# Design review: a minibinder against YbaL

The starting design was a 64-residue, three-helix minibinder that rested mainly by its first and third helices on the inner membrane protein YbaL from Planctomycetota, possibly a single domain of it.

Target sequence: MIQTALEETKRVKEAKGHQAGTQGSAIVAGYGPAGRIVGEHLEASGYAVTVVDTNPDTVLMRLERNKGAKFGNILDEGVLRNAGIMEADVLVIAIPDEGDAIEACRIARKMRGDLKIVARTNFLSRGLMAGEAGANEVVVEEVVTAEAMRDAVNRLMDRA

Starting design: MEKILRFMRRHLTPAEQEEVYALFYKMKPGVKNPTAEQIAIIMEIAAFYVIKAKKERRAAGLPN

Co-folded model of the target and the binder:
């Protein structure tokens, strides 16, 4: 019984954590609303997605659905390796702490010079720091919000 | 580690918790202070036991 459980755990783990999709593999760190939308989009696009999250219930939810998930903090290089960073095509950093997001960019870039990194920050100055740390694309929440507000005003003023 | 301990107490019986540790230490004998990577392995084992318990409950017609 313990042997059978171990064998099934290993088989599920190897099938999920190391299998690339038809388009490749991706890591999504932080599975809140943004991480979920991006992760689902990547899966629909043919990527094998591994979620990294510090909430065990998030990990359980993914594993219940036979999807890749690893518990841990992306600031730990061992967690990134276990999530498949050495084979991944893209890393999405969707965690809410921008200091950690910047540091995660730096760590991931040191581990993989060629990795495509998308990071999220709240403020423009922090977004510039994420870019300097190695992110290829940065989504800055305050800028996105400001642009959306401008567009909403324009739509209202265009009703004529 | 503390988040994993709370998770196991919420979802597993004490006997199931002991099985999680027994399986982990069979795989990794002699570990005193698990690394972040090893904590992730413990979480995966714990998740397996939670999923197994839910499947057994469903097969018996009991609520989840």
């Amino acid at each position: 019984m313990i042997q059978t459980a171990l064998e099934e755990t290993k088989r599920v783990k190897e099938a999920k954590g190391h299998q690339a999709g038809t388009q490749g593999s991706a890591i999504v760190a932080g599975y809140g609303p943004a991480g979920r939308i991006v992760g689902e989009h990547l899966e629909a696009s043919g990527y094998a997605v591994t979620v990294v999250d510090t909430n065990p219930d998030t990990v359980l939810m993914r594993l219940e659905r036979n999807k890749g998930a690893k518990f841990g903090n992306i600031l730990d290089e061992g967690v990134l390796r276990n999530a498949g960073i050495m084979e991944a095509d893209v890393l999405v950093i969707a965690i809410p702490d921008e200091g950690d997001a910047i540091e995660a960019c730096r760590i991931a870039r040191k581990m993989r010079g060629d990795l495509k990194i998308v990071a999220r920050t709240n403020f423009l100055s922090r977004g510039l720091m994420a870019g300097e740390a190695g992110a290829n694309e940065v989504v800055v929440e305050e800028v996105v919000t400001a642009e959306a507000m401008r567009d909403a005003v324009n739509r209202l003023m265009d009703r004529a | 580690m503390e988040k994993i301990l709370r998770f196991m107490r919420r979802h597993l019986t004490p006997a199931e918790q002991e099985e999680v540790y027994a399986l982990f230490y069979k795989m990794k004998p002699g570990v005193k202070n698990p690394t972040a990577e090893q904590i992730a392995i413990i979480m995966e084992i714990a998740a397996f036991y939670v999923i197994k318990a839910k499947k057994e409950r469903r097969a018996a017609g009991l609520p989840n």

All structures and binding effects here were computed, not measured, and may be mistaken.

Binder residues Ile4, Phe7, Ile39, Met43, Val50 and Ile51 covered a hydrophobic patch formed by target Pro56, Val59, Leu60, Leu63 and Phe71. Around it, binder Arg10, Glu44 and Lys54 made salt bridges with target Asp57, Lys70 and Glu64, respectively. Below, residues belong to the binder unless assigned to the target.

## Mutant 1

A40S+M43Y+E44Q+F48A changed helix 3, where Met43 sat on the patch and Glu44 paired with target Lys70. With these replacements, the complex was predicted to form about as readily, and the starting design remained the current lead. Ser40 hydrogen-bonded to the backbone of target Phe71, and Tyr43 to that of target Pro56 and Leu60. Losing the salt bridge and helix 1's packing against target Pro56 may have offset those bonds.

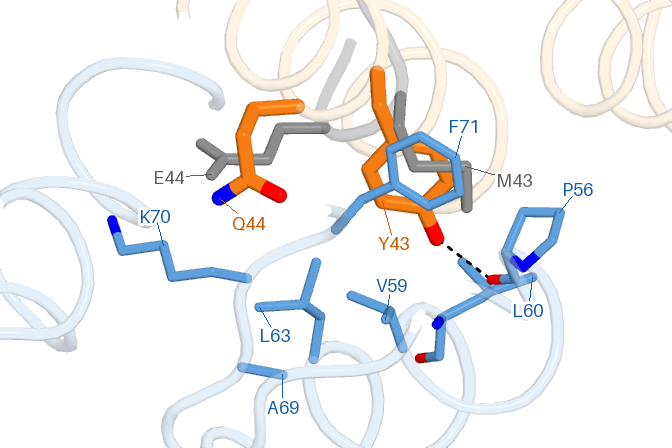
M43Y+E44Q, with old side chains gray, new ones orange, and target residues including Pro56, Leu60 and Phe71 blue. Here and below, any dashes link polar atoms that lie close in one sampled model; only those that persist from model to model count as bonds in the text.

## Mutant 2

F7M+E44D+A47L removed a ring from target Pro56 and Leu60, shortened the acid facing target Lys70 and enlarged an alanine near target Leu63. As I read the prediction, this was a loss for binding. The binder sat differently, with Asp44 against target Phe71 and neither Met7 nor Leu47 steadily engaged. Leucine may have been too bulky for position 47.

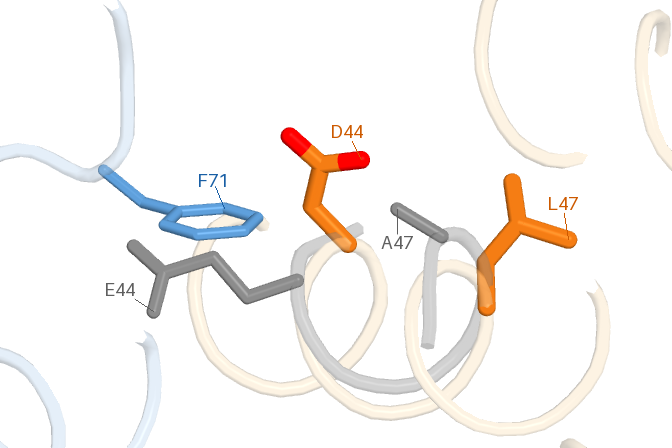
E44D+A47L and target Phe71, with the old binder laid onto the new pose.

## Mutant 3

I4M+F7V+E37S altered two residues lying against target Pro56 and a glutamate grazing target Gly78. Following these replacements, the modelled complex was far less stable. No reliable pose emerged, but valine was perhaps too short to fill the space left by Phe7.

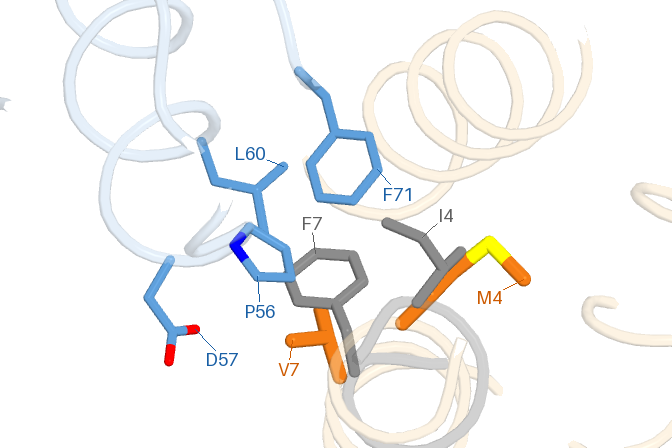
F7V+I4M beside target Pro56, Asp57, Leu60 and Phe71.

## Mutant 4

I4L+F7I+L23S+F48A changed the same helix 1 pair, along with residues touching target Ile2, Ala5 and Leu6. In our computations, it was predicted to weaken binding. Leu4 only brushed target Pro56, while Ile7 reached target Pro56 and Asp57. Helix 1 lost its hydrogen bonds to target Thr54 and Asp57, suggesting that the new shapes seated it less well.

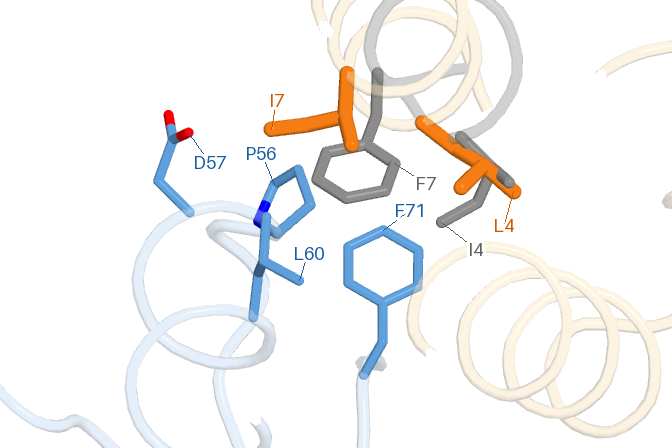
F7I+I4L beside target Pro56, Asp57, Leu60 and Phe71.

## Mutant 5

I39L+A40M+M43I reshaped three residues around target Phe71. By prediction, it probably left the binder holding the target far less tightly. Its placement was uncertain; extra bulk at 40 and branching at 43 might have crowded the target's ring.

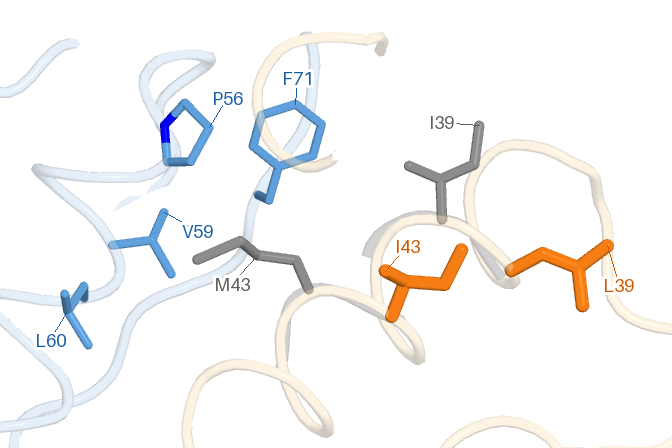
M43I+I39L overlaid on the earlier pose, with target Pro56, Val59 and Phe71.

## Mutant 6

K3E+L23S+A36P+M43E replaced contacts with target Thr54, Leu6, Asp76 and the central patch, respectively. It deserved a look because it was predicted to impair binding greatly. There was no dependable structure, although burying glutamate where Met43 met nonpolar side chains would plausibly be costly.

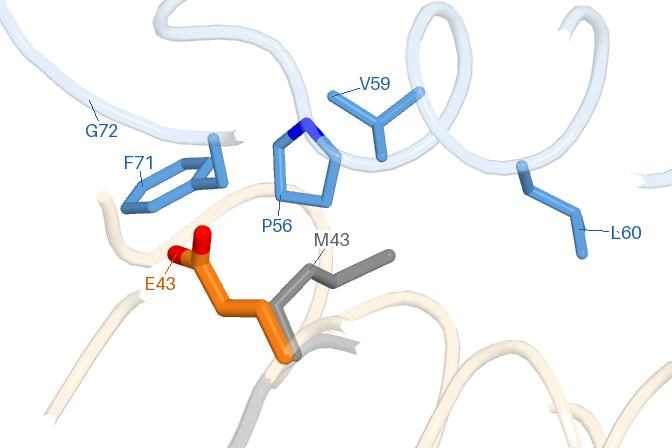
M43E overlaid on the earlier pose, with target Pro56, Val59 and Phe71.

## Mutant 7

R10D+I41L+F48Y+I51T included a charge reversal opposite target Asp57 and a polar replacement for the isoleucine on target Leu60 and Leu63. With these changes, the complex was expected to form far less readily. Its geometry was unresolved, leaving repulsion between acids and lost hydrophobic cover as possible causes.

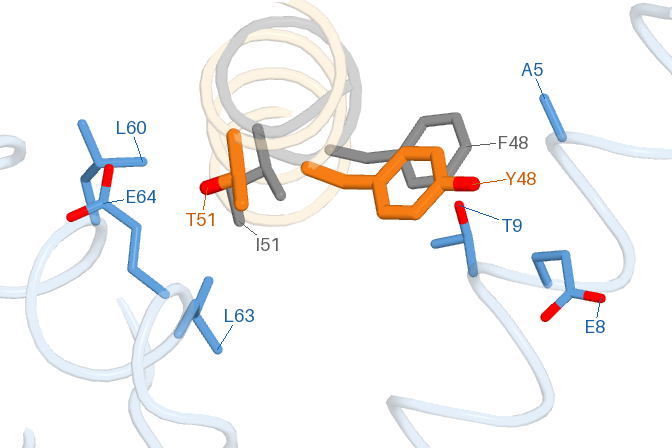
F48Y+I51T overlaid on the earlier pose, with target Ala5, Leu60 and Leu63.

## Mutant 8

F7Y+E44D+A47S+K54Q added hydroxyls near target Leu60 and altered the partners of target Lys70 and Glu64. To my eye, the computed result was a large loss for binding. No pose could be trusted, but the hydroxyls may have suited the nonpolar patch poorly, and glutamine could not supply Lys54's charge.

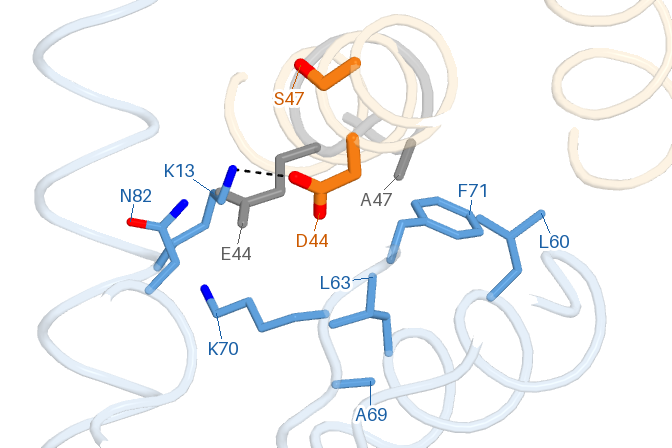
E44D+A47S beside target Leu60, Leu63 and Lys70.

## Mutant 9

I4V+E44M+A47G trimmed a contact with target Pro56 and Phe71, neutralized the partner of target Lys70 and removed a methyl near target Leu63. Afterward, the predicted complex was much less stable and had no settled arrangement. Thinner packing and a glycine loosening helix 3 could both have contributed.

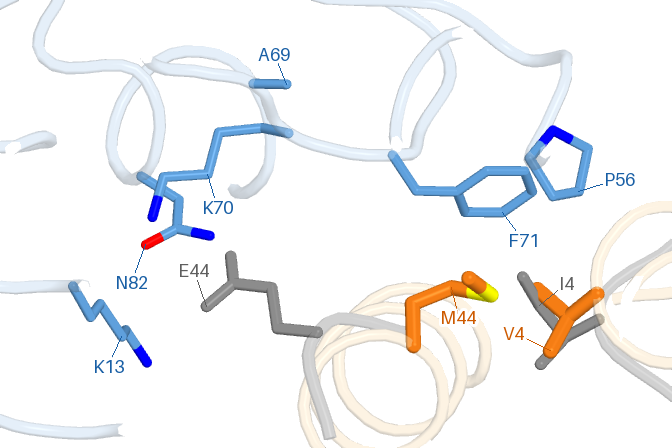
E44M+I4V overlaid on the earlier pose, with target Pro56, Lys70 and Phe71.

## Mutant 10

K3E+A36G+E37D+Y49Q changed the rim, where Lys3 bonded to the backbone of target Thr54 and Ala36 touched target Asp76. In our calculations, it was predicted to weaken binding sharply. The new contacts were undetermined, but glutamate's inability to donate Lys3's hydrogen bond offered one explanation.

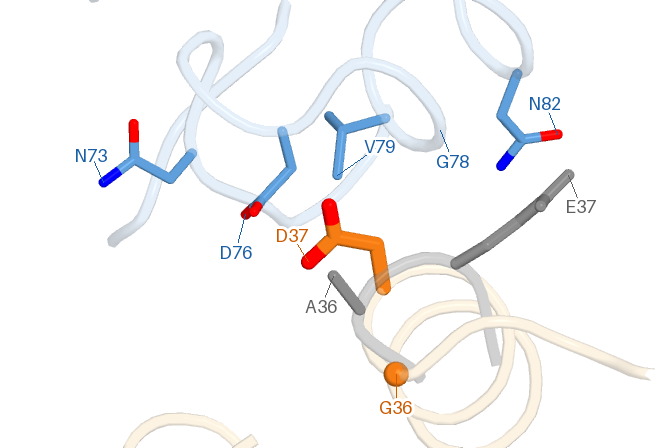
A36G+E37D overlaid on the earlier pose, with target Asp76, Gly78 and Asn82.

## Mutant 11

K3Q+R10K+E37R+F48L replaced residues at or near target Thr54, Asp57, Gly78 and Ala5, respectively. It probably left the modelled binder attached less tightly. Gln3 and Lys10 preserved the old interactions, Arg37 lay against target Gly78, and Leu48 met target Val12. Ile4 lost touch with target Pro56, but the contacts did not clearly explain the result.

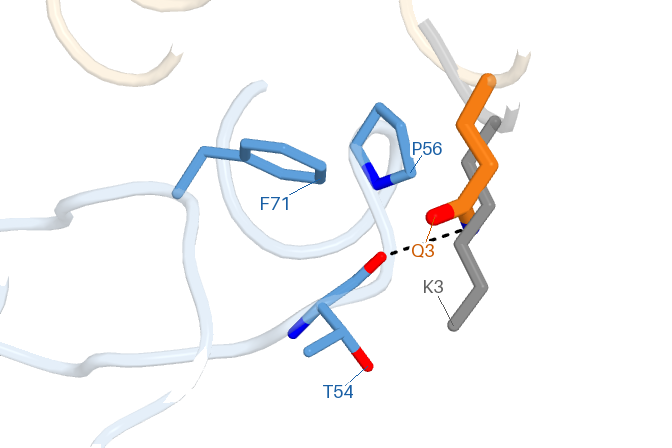
K3Q beside target Thr54, Pro56 and Phe71.

## Mutant 12

F7L+A40S+I41D replaced the ring on target Pro56 and Leu60, an alanine skimming target Phe71 and an isoleucine skimming target Lys13. It deserved a look because it was predicted to improve binding, and it succeeded the starting design as the current lead.

Leu7 kept both of the ring's contacts and added target Asp57. Ser40 hydrogen-bonded to the backbone of target Phe71, Asp41 formed a salt bridge with target Lys13, and Met43 extended to target Leu60. These gains apparently outweighed losing His11's bond to target Asp57 and Ile4's contact with target Pro56. No replacement earned sole credit, and Ser40 had made the same bond in mutant 1 without a net gain.

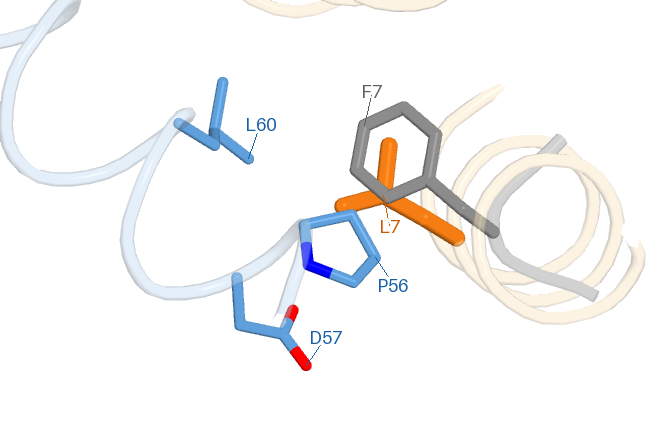
F7L beside target Pro56, Asp57 and Leu60.

## Mutant 13

In I4M+K26Y+A47M, the original Ile4 touched target Phe71, Lys26 had no steady partner, and Ala47 grazed target Leu60 and Leu63. Once so changed, the binder was predicted to form its complex far less readily than the current lead. No clear pose resulted; as in mutant 2, bulk at 47 may have held helix 3 off the target.

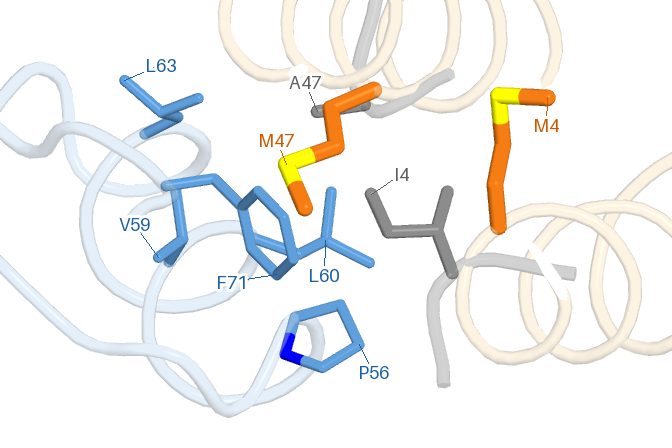
A47M+I4M beside target Leu60, Leu63 and Phe71.

## Mutant 14

L7H+E44D+I51V altered two residues covering target Leu60 and the partner of target Lys70. I read the prediction as a large loss for binding. The binder adopted another pose, with Asp44 on target Phe71 and no lasting contact from His7 or Val51. Reduced hydrophobic cover may have released the patch.

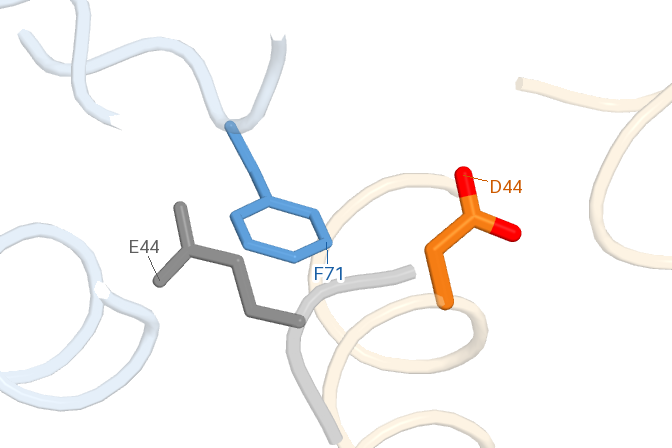
E44D and target Phe71, with the old binder laid onto the new pose.

## Mutant 15

K26R+E44Q+Y49R+I51G added two arginines, neutralized the partner of target Lys70 and deleted the side chain on target Leu60, Leu63 and Glu64. Following this, the computed complex was far less stable, with no convincing pose. Gly51 was a likely contributor, since glycine offers little packing and favors helices poorly.

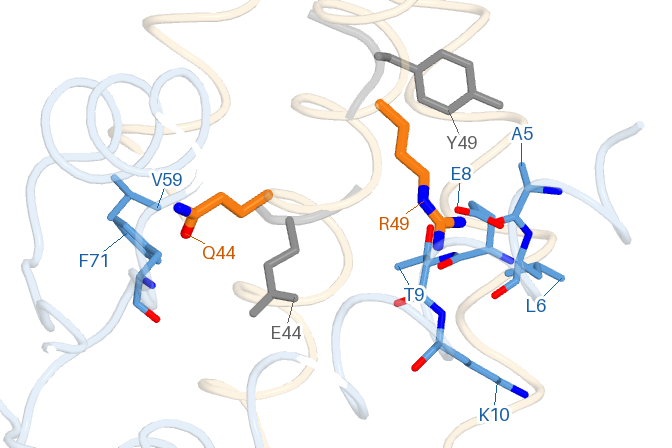
E44Q+Y49R overlaid on the earlier pose, with target Ala5, Thr9 and Phe71.

## Mutant 16

L5K+A36G+V50I changed a leucine without a steady partner, the alanine on target Asp76 and the valine on target Leu60. In our computations, it was predicted to strengthen binding, and it became the current lead.

The backbone of Gly36 hydrogen-bonded to target Asp76, and Glu37 settled against target Gly78. Ile50 stayed on target Leu60, Lys5 remained unengaged, and Leu23 left target Ile2. Removing a methyl may have let helix 3 approach more closely, while isoleucine offered more nonpolar surface. A36G had also appeared in mutant 10, so it guaranteed no gain.

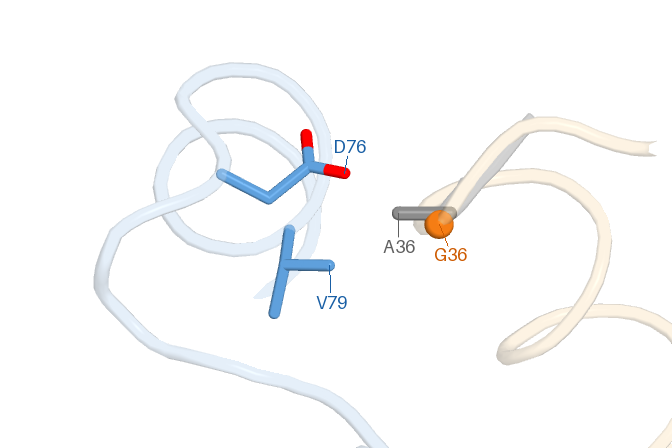
A36G beside target Asp76 and Val79.

## Mutant 17

K26Y+E37N+I45Y shortened the glutamate lying on target Gly78 and Asn82 and put tyrosines at two unengaged positions. Going by the prediction, it probably left the binder gripping far less tightly than the current lead. Lost reach at 37 might have mattered, but without a reliable pose the cause stayed open.

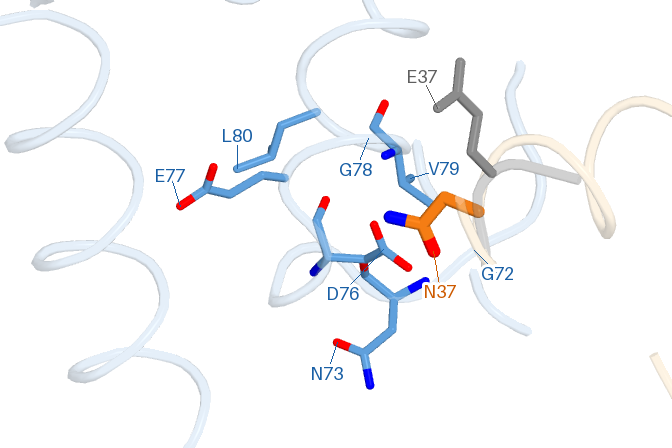
E37N overlaid on the earlier pose, with target Asp76, Gly78 and Val79.

## Mutant 18

R10Y+L23V+I45V removed the charge paired with target Asp57, shortened the leucine on target Leu6 and trimmed the unengaged Ile45. It merited attention because it was predicted to impair binding severely. No firm placement emerged. The missing salt bridge was a plausible cause, perhaps compounded by valine's weak preference for helices.

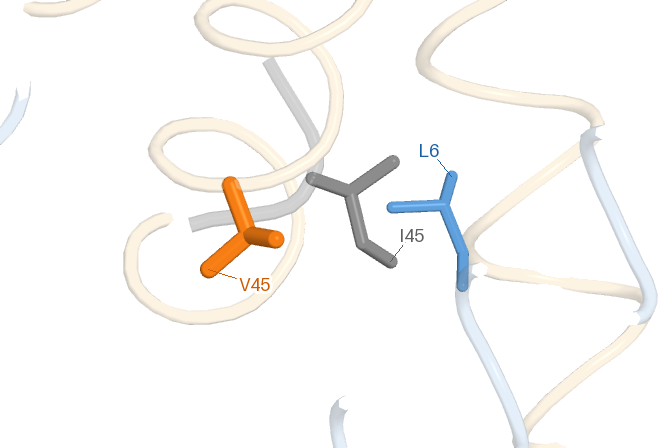
I45V overlaid on the earlier pose, with target Leu6.

## Mutant 19

M27K+T35N+E44T+F48Q replaced the glutamate paired with target Lys70 and three residues that had no steady contact in the current lead. With these replacements, the complex was predicted to form more readily, and all four were kept.

The pose shifted, and Asp41 gained a hydrogen bond to target Asn82. Thr44 only skimmed target Lys70, while the other three new residues remained unengaged. Leu23 left target Leu6, and Gly36 lost its bond to target Asp76. The binder may have seated better overall, but the contacts alone did not explain the gain.

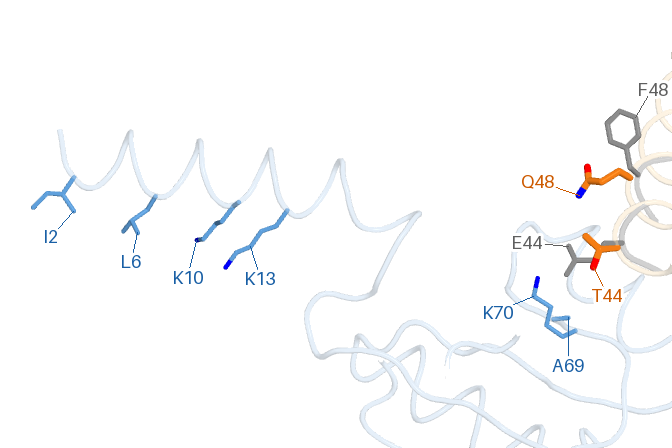
E44T+F48Q with target Leu6, Lys13 and Lys70.

## The final design and what the target wants

Mutant 19 was the best design, with a confidently modelled interface and far better predicted binding than the start. It carried L5K+F7L+M27K+T35N+A36G+A40S+I41D+E44T+F48Q+V50I.

Final sequence: MEKIKRLMRRHLTPAEQEEVYALFYKKKPGVKNPNGEQISDIMTIAAQYIIKAKKERRAAGLPN

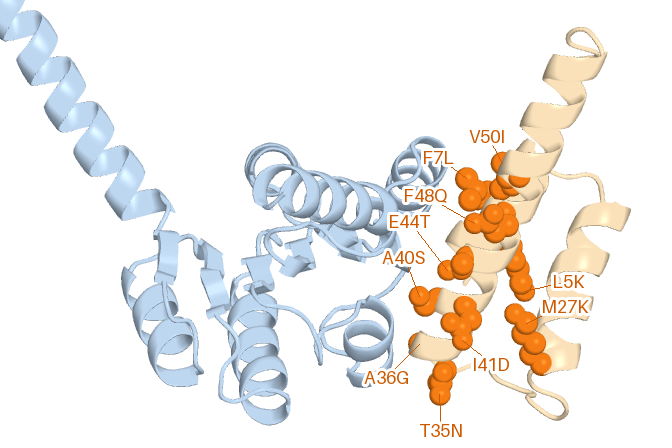
The final complex, with the target pale blue, the binder pale orange and side chains that differ from the start as orange spheres.

The predictions favored hydrophobic cover of the target's central patch: Ile4 and Ile39 on target Phe71, Leu7 and Ile50 on target Leu60, Ile51 on target Leu63, and Met43 spanning the middle. Around that core, they favored Lys3 bonding to the backbone of target Thr54, and positive Arg10 and Lys54 opposite target Asp57 and Glu64. Early in helix 3, short polar Ser40 and Asp41 suited the backbone of target Phe71 and target Asn82, respectively, with Glu37 resting on target Gly78 and Asn82. The salt bridge from 44 and the ring at 48 were dispensable.

Because replacements always came in groups, individual preferences remained inferences. On that evidence, the predictions favored keeping Ala47 and the isoleucines at 4 and 51, and avoiding acids at 3, 10 and 43 and small or polar side chains at 7.